Side-chain changes in a minibinder against a DUF695 domain

The target is a bacterial DUF695 domain-containing protein.

Target sequence: MSEKWNTLTSDNWTFCQYKSLKLKAFISLGGTPDQDIVYYVTCTDLEDKKDFFQTEYPELLHALEDINKRYGHWPLADLRAPDEEDAGCGSCSAH

Starting binder: GYDFARIFDGLSNLDKALFLFFAILLIRVKGPKADKFLRKIIKKVENEELREMLTEVLEDFENGEISDEDVDELIELLEKYSDFRFFFRR

In silico complex, binder last:
């Protein structure tokens, strides 16, 4: 396993998304009006104002296959890294 | 009370997402509609300890017995893992 992500996998779909210059694509867990649990493949603008594409899959593997086929040529972004969720290690954290 | 943070640390990414989705439904969606979603989430959970805990949490929810302290812990987890994405169609 590399330290950087290139494609969406079962290990990173929850915190990574594909980004182009103006659009982003990601997998989310969701519910349908019939109360089924599904995986949505979604492409939106970067500000979440308009959905350009959305479909649903009953299985994560199918959602992964679809999003990687559709958007796998885009760079993959790790949403955890820019937010610096750890302020420091050891000396400034209380447990 | 429940030790949600301890169990969360050991989960697969799928079980983490299922747990956070369970927490959102529990906090934001009340009444009989939520019960069906919550039961379906429990059926998808792979980790046995999590499945057992969520079953107990659902029983407490159905009886109106979810403590404020447990709700606060769930909110803290949701805030910590806000990069997880969820979508509802209503």
């Amino acid at each position: 396993m590399s330290e950087k992500w290139n494609t969406l996998t079962s290990d990173n779909w929850t915190f990574c998304q594909y980004k182009s210059l103006k659009l982003k694509a990601f997998i989310s867990l969701g519910g349908t009006p019939d109360q089924d649990i599904v995986y949505y493949v979604t492409c939106t603008d970067l500000e979440d104002k308009k959905d350009f594409f959305q479909t649903e899959y009953p299985e994560l593997l199918h959602a992964l296959e679809d999003i990687n086929k559709r958007y796998g040529h885009w760079p993959l972004a790790d949403l955890r890294a820019p937010d610096e969720e750890d302020a420091g290690c050891g000396s400034c954290s209380a447990h | 009370g429940y030790d949600f943070a301890r169990i969360f640390d050991g989960l697969s990414n799928l079980d983490k997402a299922l747990f956070l989705f369970f927490a959102i439904l529990l906090i934001r969606v009340k009444g009989p509609k939520a019960d069906k979603f919550l039961r379906k989430i429990i059926k998808k959970v792979e980790n046995e300890e999590l499945r057992e805990m969520l079953t107990e949490v659902l029983e407490d929810f159905e009886n109106g017995e979810i403590s404020d302290e447990d709700v606060d812990e769930l909110i803290e987890l949701l805030e910590k893992y806000s990069d997880f994405r969820f979508f509802f169609r209503r």

All structures and binding effects described here are predictions, not measurements.

Variant 1. On this prediction, changing the binder's Phe86 to Lys and Phe88 to Leu would make binding weaker. Both sit in the binder's strand, where Phe86 rests against target Leu29 and Phe88 grazes target Gly31. The variant cannot be placed reliably, so its new contacts are unknown. Lysine seems a poor partner for leucine, but this pair cannot separate the two changes. The starting design remains the current lead.

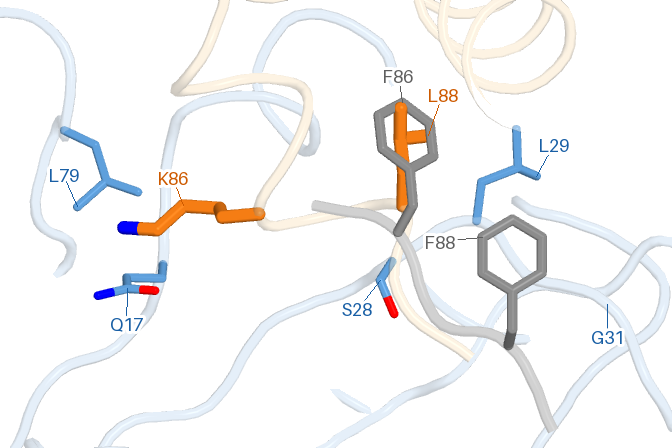
Phe86 to Lys and Phe88 to Leu, overlaid on the earlier pose near target Leu29 and Gly31, with old side chains gray, new ones orange and target residues blue. Only one of the repeated predictions is pictured each time, with dashes for its possible hydrogen bonds; the description keeps to bonds found in a majority of the models.

Variant 2. Once Asp83 to Met and Phe86 to His are in the sequence, predicted affinity is lower. In the loop before the strand, Met83 makes fuller contact with target Leu79 and Arg80 than Asp did. His86, however, leaves target Leu29 for Phe26, and the backbone hydrogen bonds from binder Arg85 to target Leu29 and binder Arg89 to target Gly31 disappear. Looser strand pairing probably outweighs the loop contact.

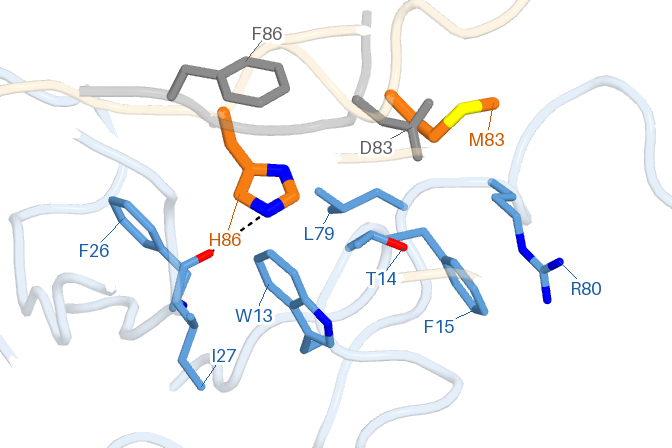
Asp83 to Met and Phe86 to His, with target Phe26, Leu79 and Arg80.

Variant 3. The mutant with Ala17 to Val and Phe87 to Gln is expected to bind less avidly than the current lead. Ala17, in helix 2, lies against target Trp13. Phe87 touches target Tyr40 and forms backbone hydrogen bonds with Leu29 and Gly31. No dependable pose emerges. Valine may crowd the tryptophan, though either change could be responsible.

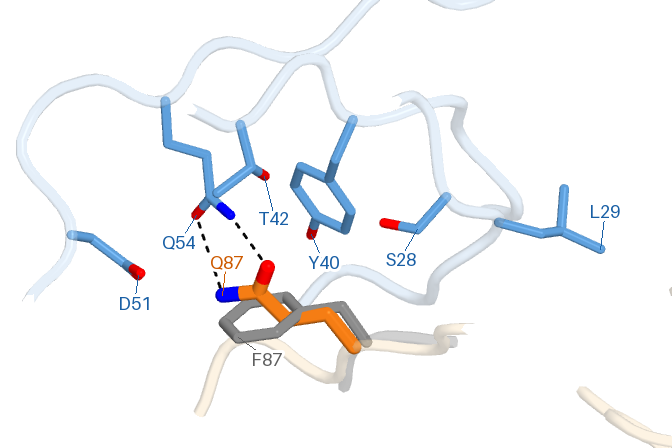
Phe87 to Gln, with target Leu29 and Tyr40.

Variant 4. Lys80 to Thr with Phe86 to Asn is one to drop, as it is predicted to bind worse. Position 80, in helix 5, has no steady target contact either way. Asn86 gives up target Leu29 and only brushes Leu79. The binder shifts, Arg85 loses its contact with target Phe26, and binder residues 85 and 87 lose backbone bonds to target Leu29 and Gly31, respectively. Suspicion falls mainly on the small polar residue at 86.

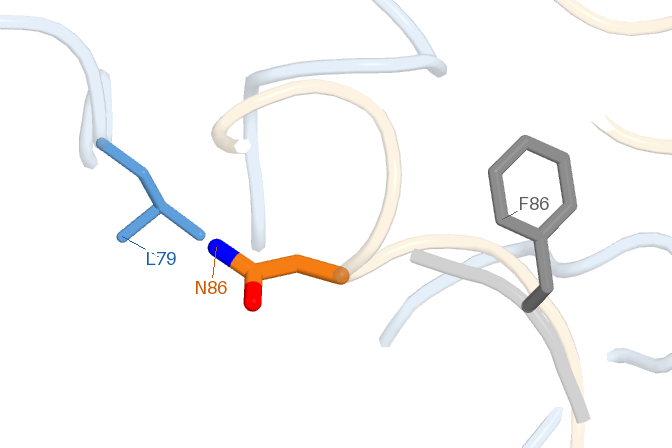
Phe86 to Asn near target Leu79, with the old binder overlaid on the new pose.

Variant 5. Relative to the current lead, Phe21 to Lys with Lys33 to Tyr makes a much poorer predicted binder. Phe21 in helix 2 covers target Leu29, Gly30 and Ile37, whereas Lys33 in helix 3 hardly reaches target Gln35. The variant has no trustworthy pose. Putting a charge on that nonpolar patch is the likelier problem.

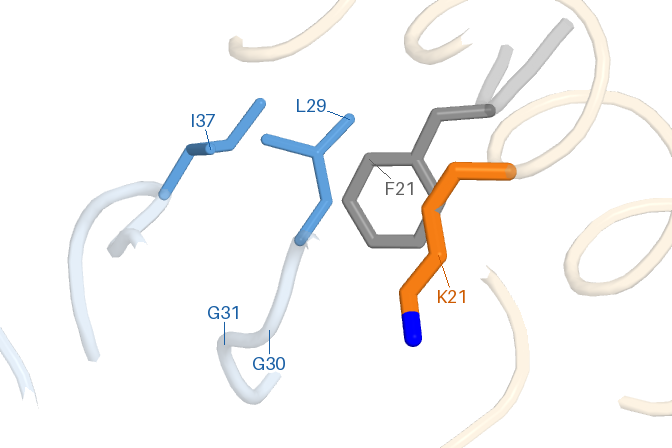
Phe21 to Lys, with target Leu29, Gly30 and Ile37.

Variant 6. On this prediction, Asn13 to Tyr with Phe21 to Leu would make binding much weaker. Asn13 in helix 2 hydrogen-bonds to the backbone of target Asp11, which a bulky tyrosine might not manage. Leucine keeps position 21 hydrophobic but lacks the broad, flat ring. With the pose uncertain, neither explanation can be checked.

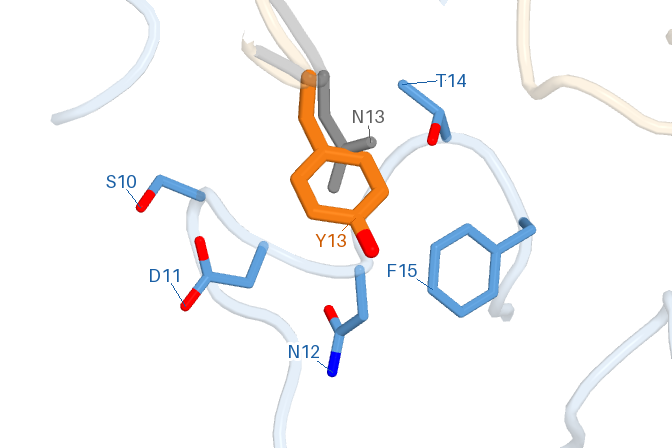
Asn13 to Tyr, overlaid on the earlier pose near target Asp11 and Thr14.

Variant 7. With Lys44 to Leu and Asp83 to Glu in place, computed affinity is much higher. Position 44 in helix 3 still touches target Ile37, now with a fully nonpolar side chain. Asp83 only skimmed target Thr14, Leu79 and Arg80, while the longer Glu settles against Phe15 and Leu79. Both plausibly improve packing, and the credit cannot be divided. This becomes the current lead.

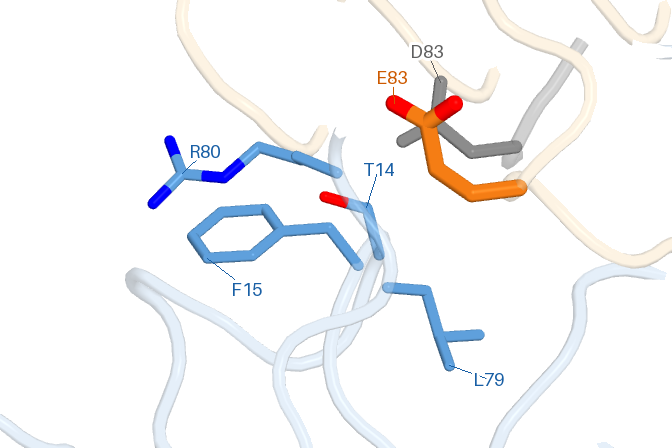
Asp83 to Glu, with target Thr14, Phe15, Leu79 and Arg80.

Variant 8. The Leu14 to Glu mutant is expected to bind more avidly than the current lead. This helix 2 residue trades contact with target Tyr39 for Leu60, and its neighbor Asn13 gains contact with target Thr14. No salt bridge appears, so the contacts do not fully explain the gain, although the helix may be seated a little differently. Glu14 is carried forward.

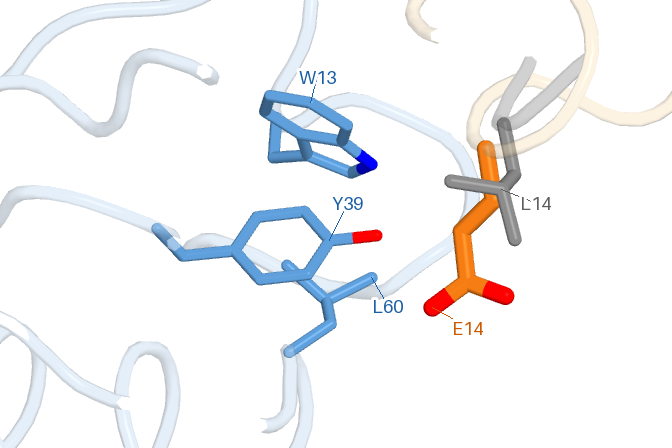
Leu14 to Glu, with target Trp13, Tyr39 and Leu60.

Variant 9. Ala17 to Glu with Arg89 to Gln is a variant to discard, with far worse predicted binding. In the current lead, Arg89 pairs its backbone with target Gly31, touches Pro33 and Tyr40, and hydrogen-bonds to Gln54. A shorter glutamine may not span those partners, while Glu17 would bring bulk and charge up against target Trp13. No reliable pose is available to tell these apart.

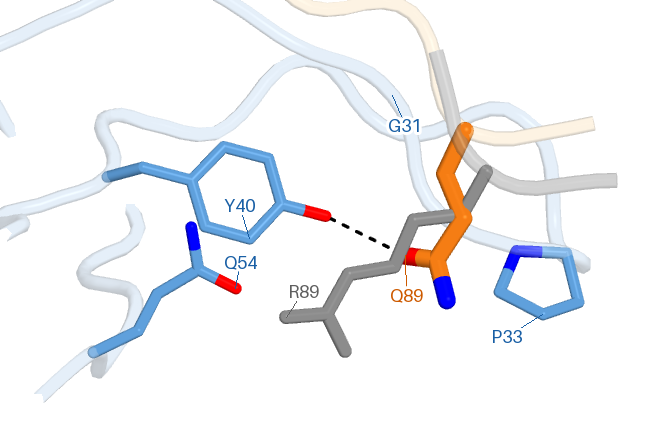
Arg89 to Gln, with target Gly31, Pro33, Tyr40 and Gln54.

Variant 10. Compared with the current lead, Phe21 to Tyr with Lys40 to His gives a far poorer binder in the model. Tyr21 keeps the old ring contacts and adds a hydrogen bond to the backbone of target Gly31. In helix 3, His40 still touches target Asp36 but loses the lysine's salt bridge to it, and its hydrogen bond moves from the backbone of Gln35 to that of Ile37. Binder Phe87 loses its backbone bond to Gly31, and binder Asn13 and Glu14 lose target Thr14 and Leu60. The new hydrogen bond apparently cannot offset these losses.

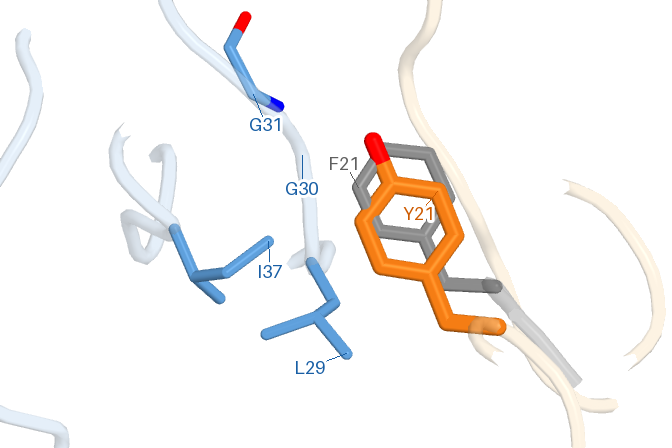
Phe21 to Tyr, with target Leu29, Gly30, Gly31 and Ile37.

Variant 11. By this prediction, Phe37 to Ile with Phe86 to Ile would weaken binding greatly. In helix 3, the binder's Ile37 keeps target Gln35 and Ile37 but no longer reaches Gly31. Ile86 leaves target Leu29 and just grazes Ser28. Binder Leu18 also loses Leu29, binder Phe87 loses its bond to Gly31, and binder Asn13 switches its hydrogen bonding from target Asp11 to Ser10 and Thr14. Being hydrophobic seems insufficient without the reach of a ring.

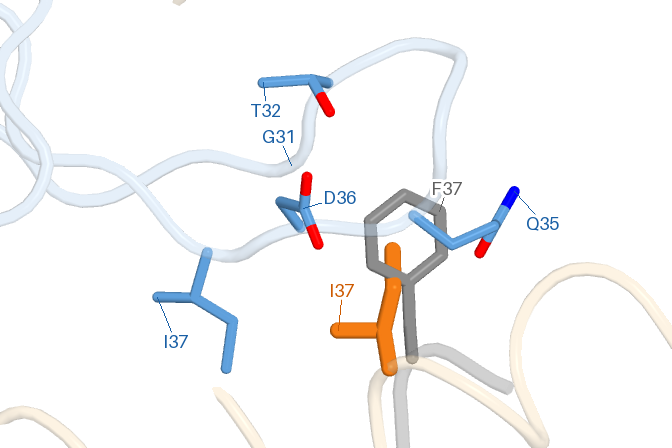
Phe37 to Ile, with target Gly31, Gln35 and Ile37.

Variant 12. After Glu14 to Asp and Phe21 to Gln, predicted affinity is far lower. The shorter Asp may miss target Leu60, and Gln puts a polar amide where the ring covered target Leu29, Gly30 and Ile37. The pose is too uncertain to show either effect. Every replacement of Phe21 so far has fared badly, though always alongside another change.

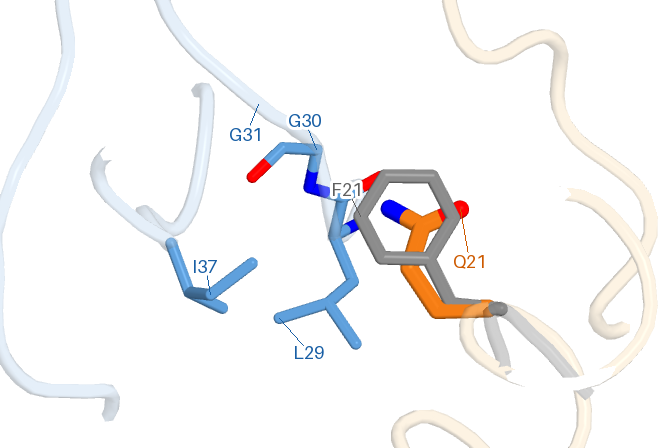
Phe21 to Gln, overlaid on the earlier pose near target Leu29, Gly30 and Ile37.

Variant 13. The single mutant Phe86 to Lys is expected to bind far less avidly than the current lead. It has no credible pose, and here no second change shares the blame. His, Asn and Ile at this position all lost target Leu29, so the simplest inference is that the phenyl ring on Leu29 helps hold the binder's strand in place.

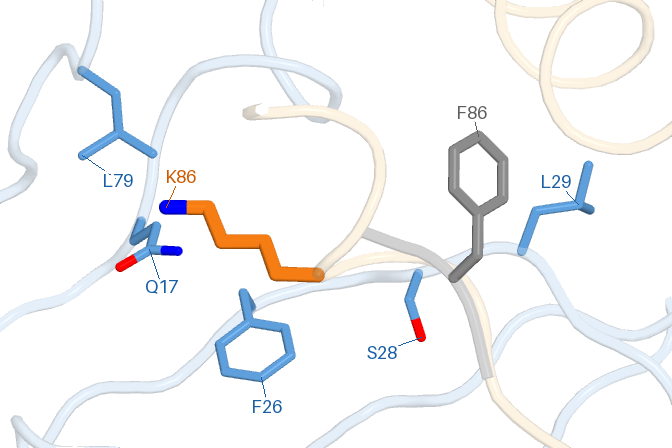
Phe86 to Lys, overlaid on the earlier pose near target Phe26, Ser28 and Leu29.

Variant 14. Leu18 to Asp is a drop, predicted to bind much worse. Leu18 in helix 2 also leans on target Leu29, and without it the binder cannot be positioned with confidence. Aspartate probably both removes nonpolar packing and forces a charge into a spot with little access to water.

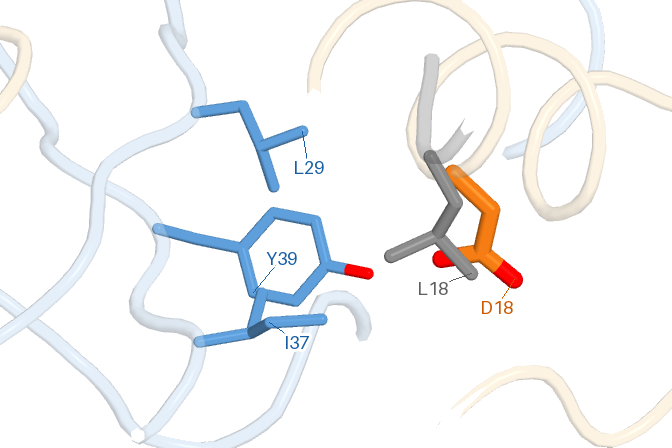
Leu18 to Asp, with target Leu29, Ile37 and Tyr39.

Variant 15. Against the current lead, Arg85 to Asp makes a poorer predicted binder. At the start of the strand, Arg85 forms a salt bridge with target Asp48 but sits near the like charge of Lys24. Asp85 removes that repulsion, keeps target Phe26, Ser28 and the backbone bond to Leu29, and adds a hydrogen bond to Ser28. The lost salt bridge seems to matter more.

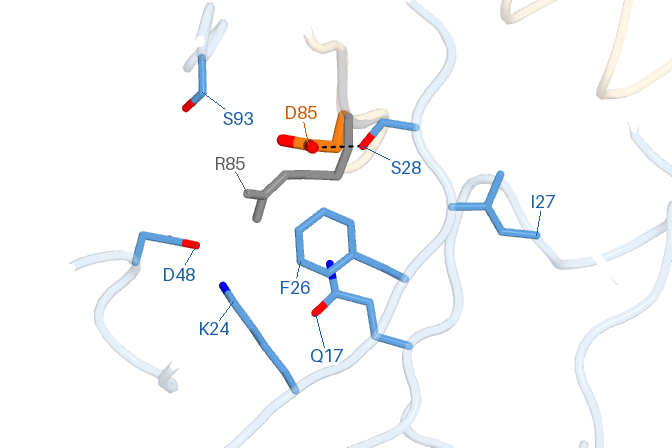
Arg85 to Asp, with target Lys24, Phe26, Ser28 and Asp48.

Variant 16. On this prediction, Phe37 to Tyr with Phe87 to Arg would make binding stronger. Tyr37 keeps the ring's contacts with target Gly31, Gln35 and Ile37 and adds a hydrogen bond to the backbone of Thr32. Arg87 gives up target Phe26 and Ser28 but retains Tyr40 and both backbone bonds, and gains a salt bridge with Asp51. Either new polar contact could account for the gain, and both changes are kept.

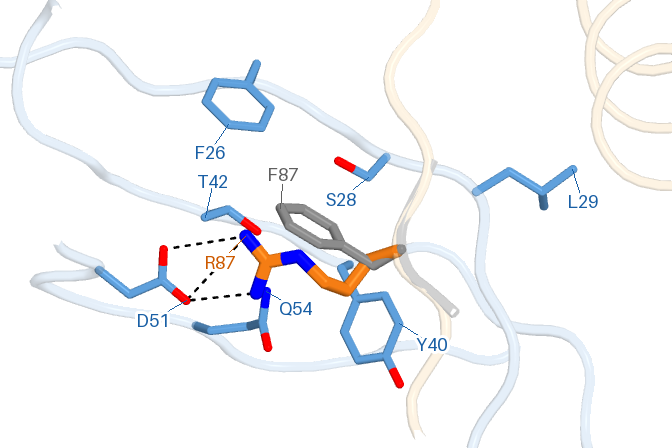
Phe87 to Arg, with target Phe26, Ser28, Tyr40 and Asp51.

That last variant is the best overall, with a confidently modelled interface and far better predicted binding than the start. It carries Leu14 to Glu, Phe37 to Tyr, Lys44 to Leu, Asp83 to Glu and Phe87 to Arg.

Final binder: GYDFARIFDGLSNEDKALFLFFAILLIRVKGPKADKYLRKIIKLVENEELREMLTEVLEDFENGEISDEDVDELIELLEKYSEFRFRFRR

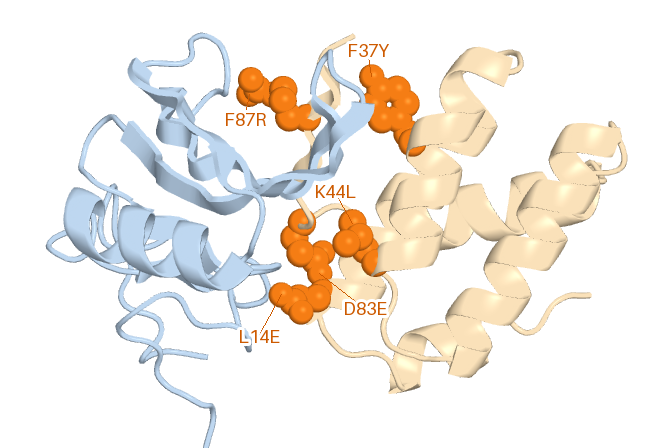
The final complex, with the target pale blue, the binder pale orange and side chains that differ from the start as orange spheres.

For this target, the predictions favor a strand whose backbone pairs with target Leu29 and Gly31 through binder positions 85, 87 and 89, next to a nonpolar cover over target Leu29 and Ile37. That cover uses binder Leu18, Phe21, Ile41, Leu44 and Phe86, a small Ala17 against target Trp13, and an aromatic ring at 37. Around it, they favor long polar side chains: binder Lys40, Arg85 and Arg87 for target Asp36, Asp48 and Asp51, binder Arg89 for target Gln54, and glutamates at 14 and 83.

Single changes support Glu14, Leu18, Arg85 and Phe86 most directly, while the other preferences rest on paired changes or contacts alone. The predictions argue against putting charge on the Leu29 patch, replacing the rings at 21, 37 or 86 with nonaromatic side chains, and giving up a salt bridge or strand pairing for an extra hydrogen bond.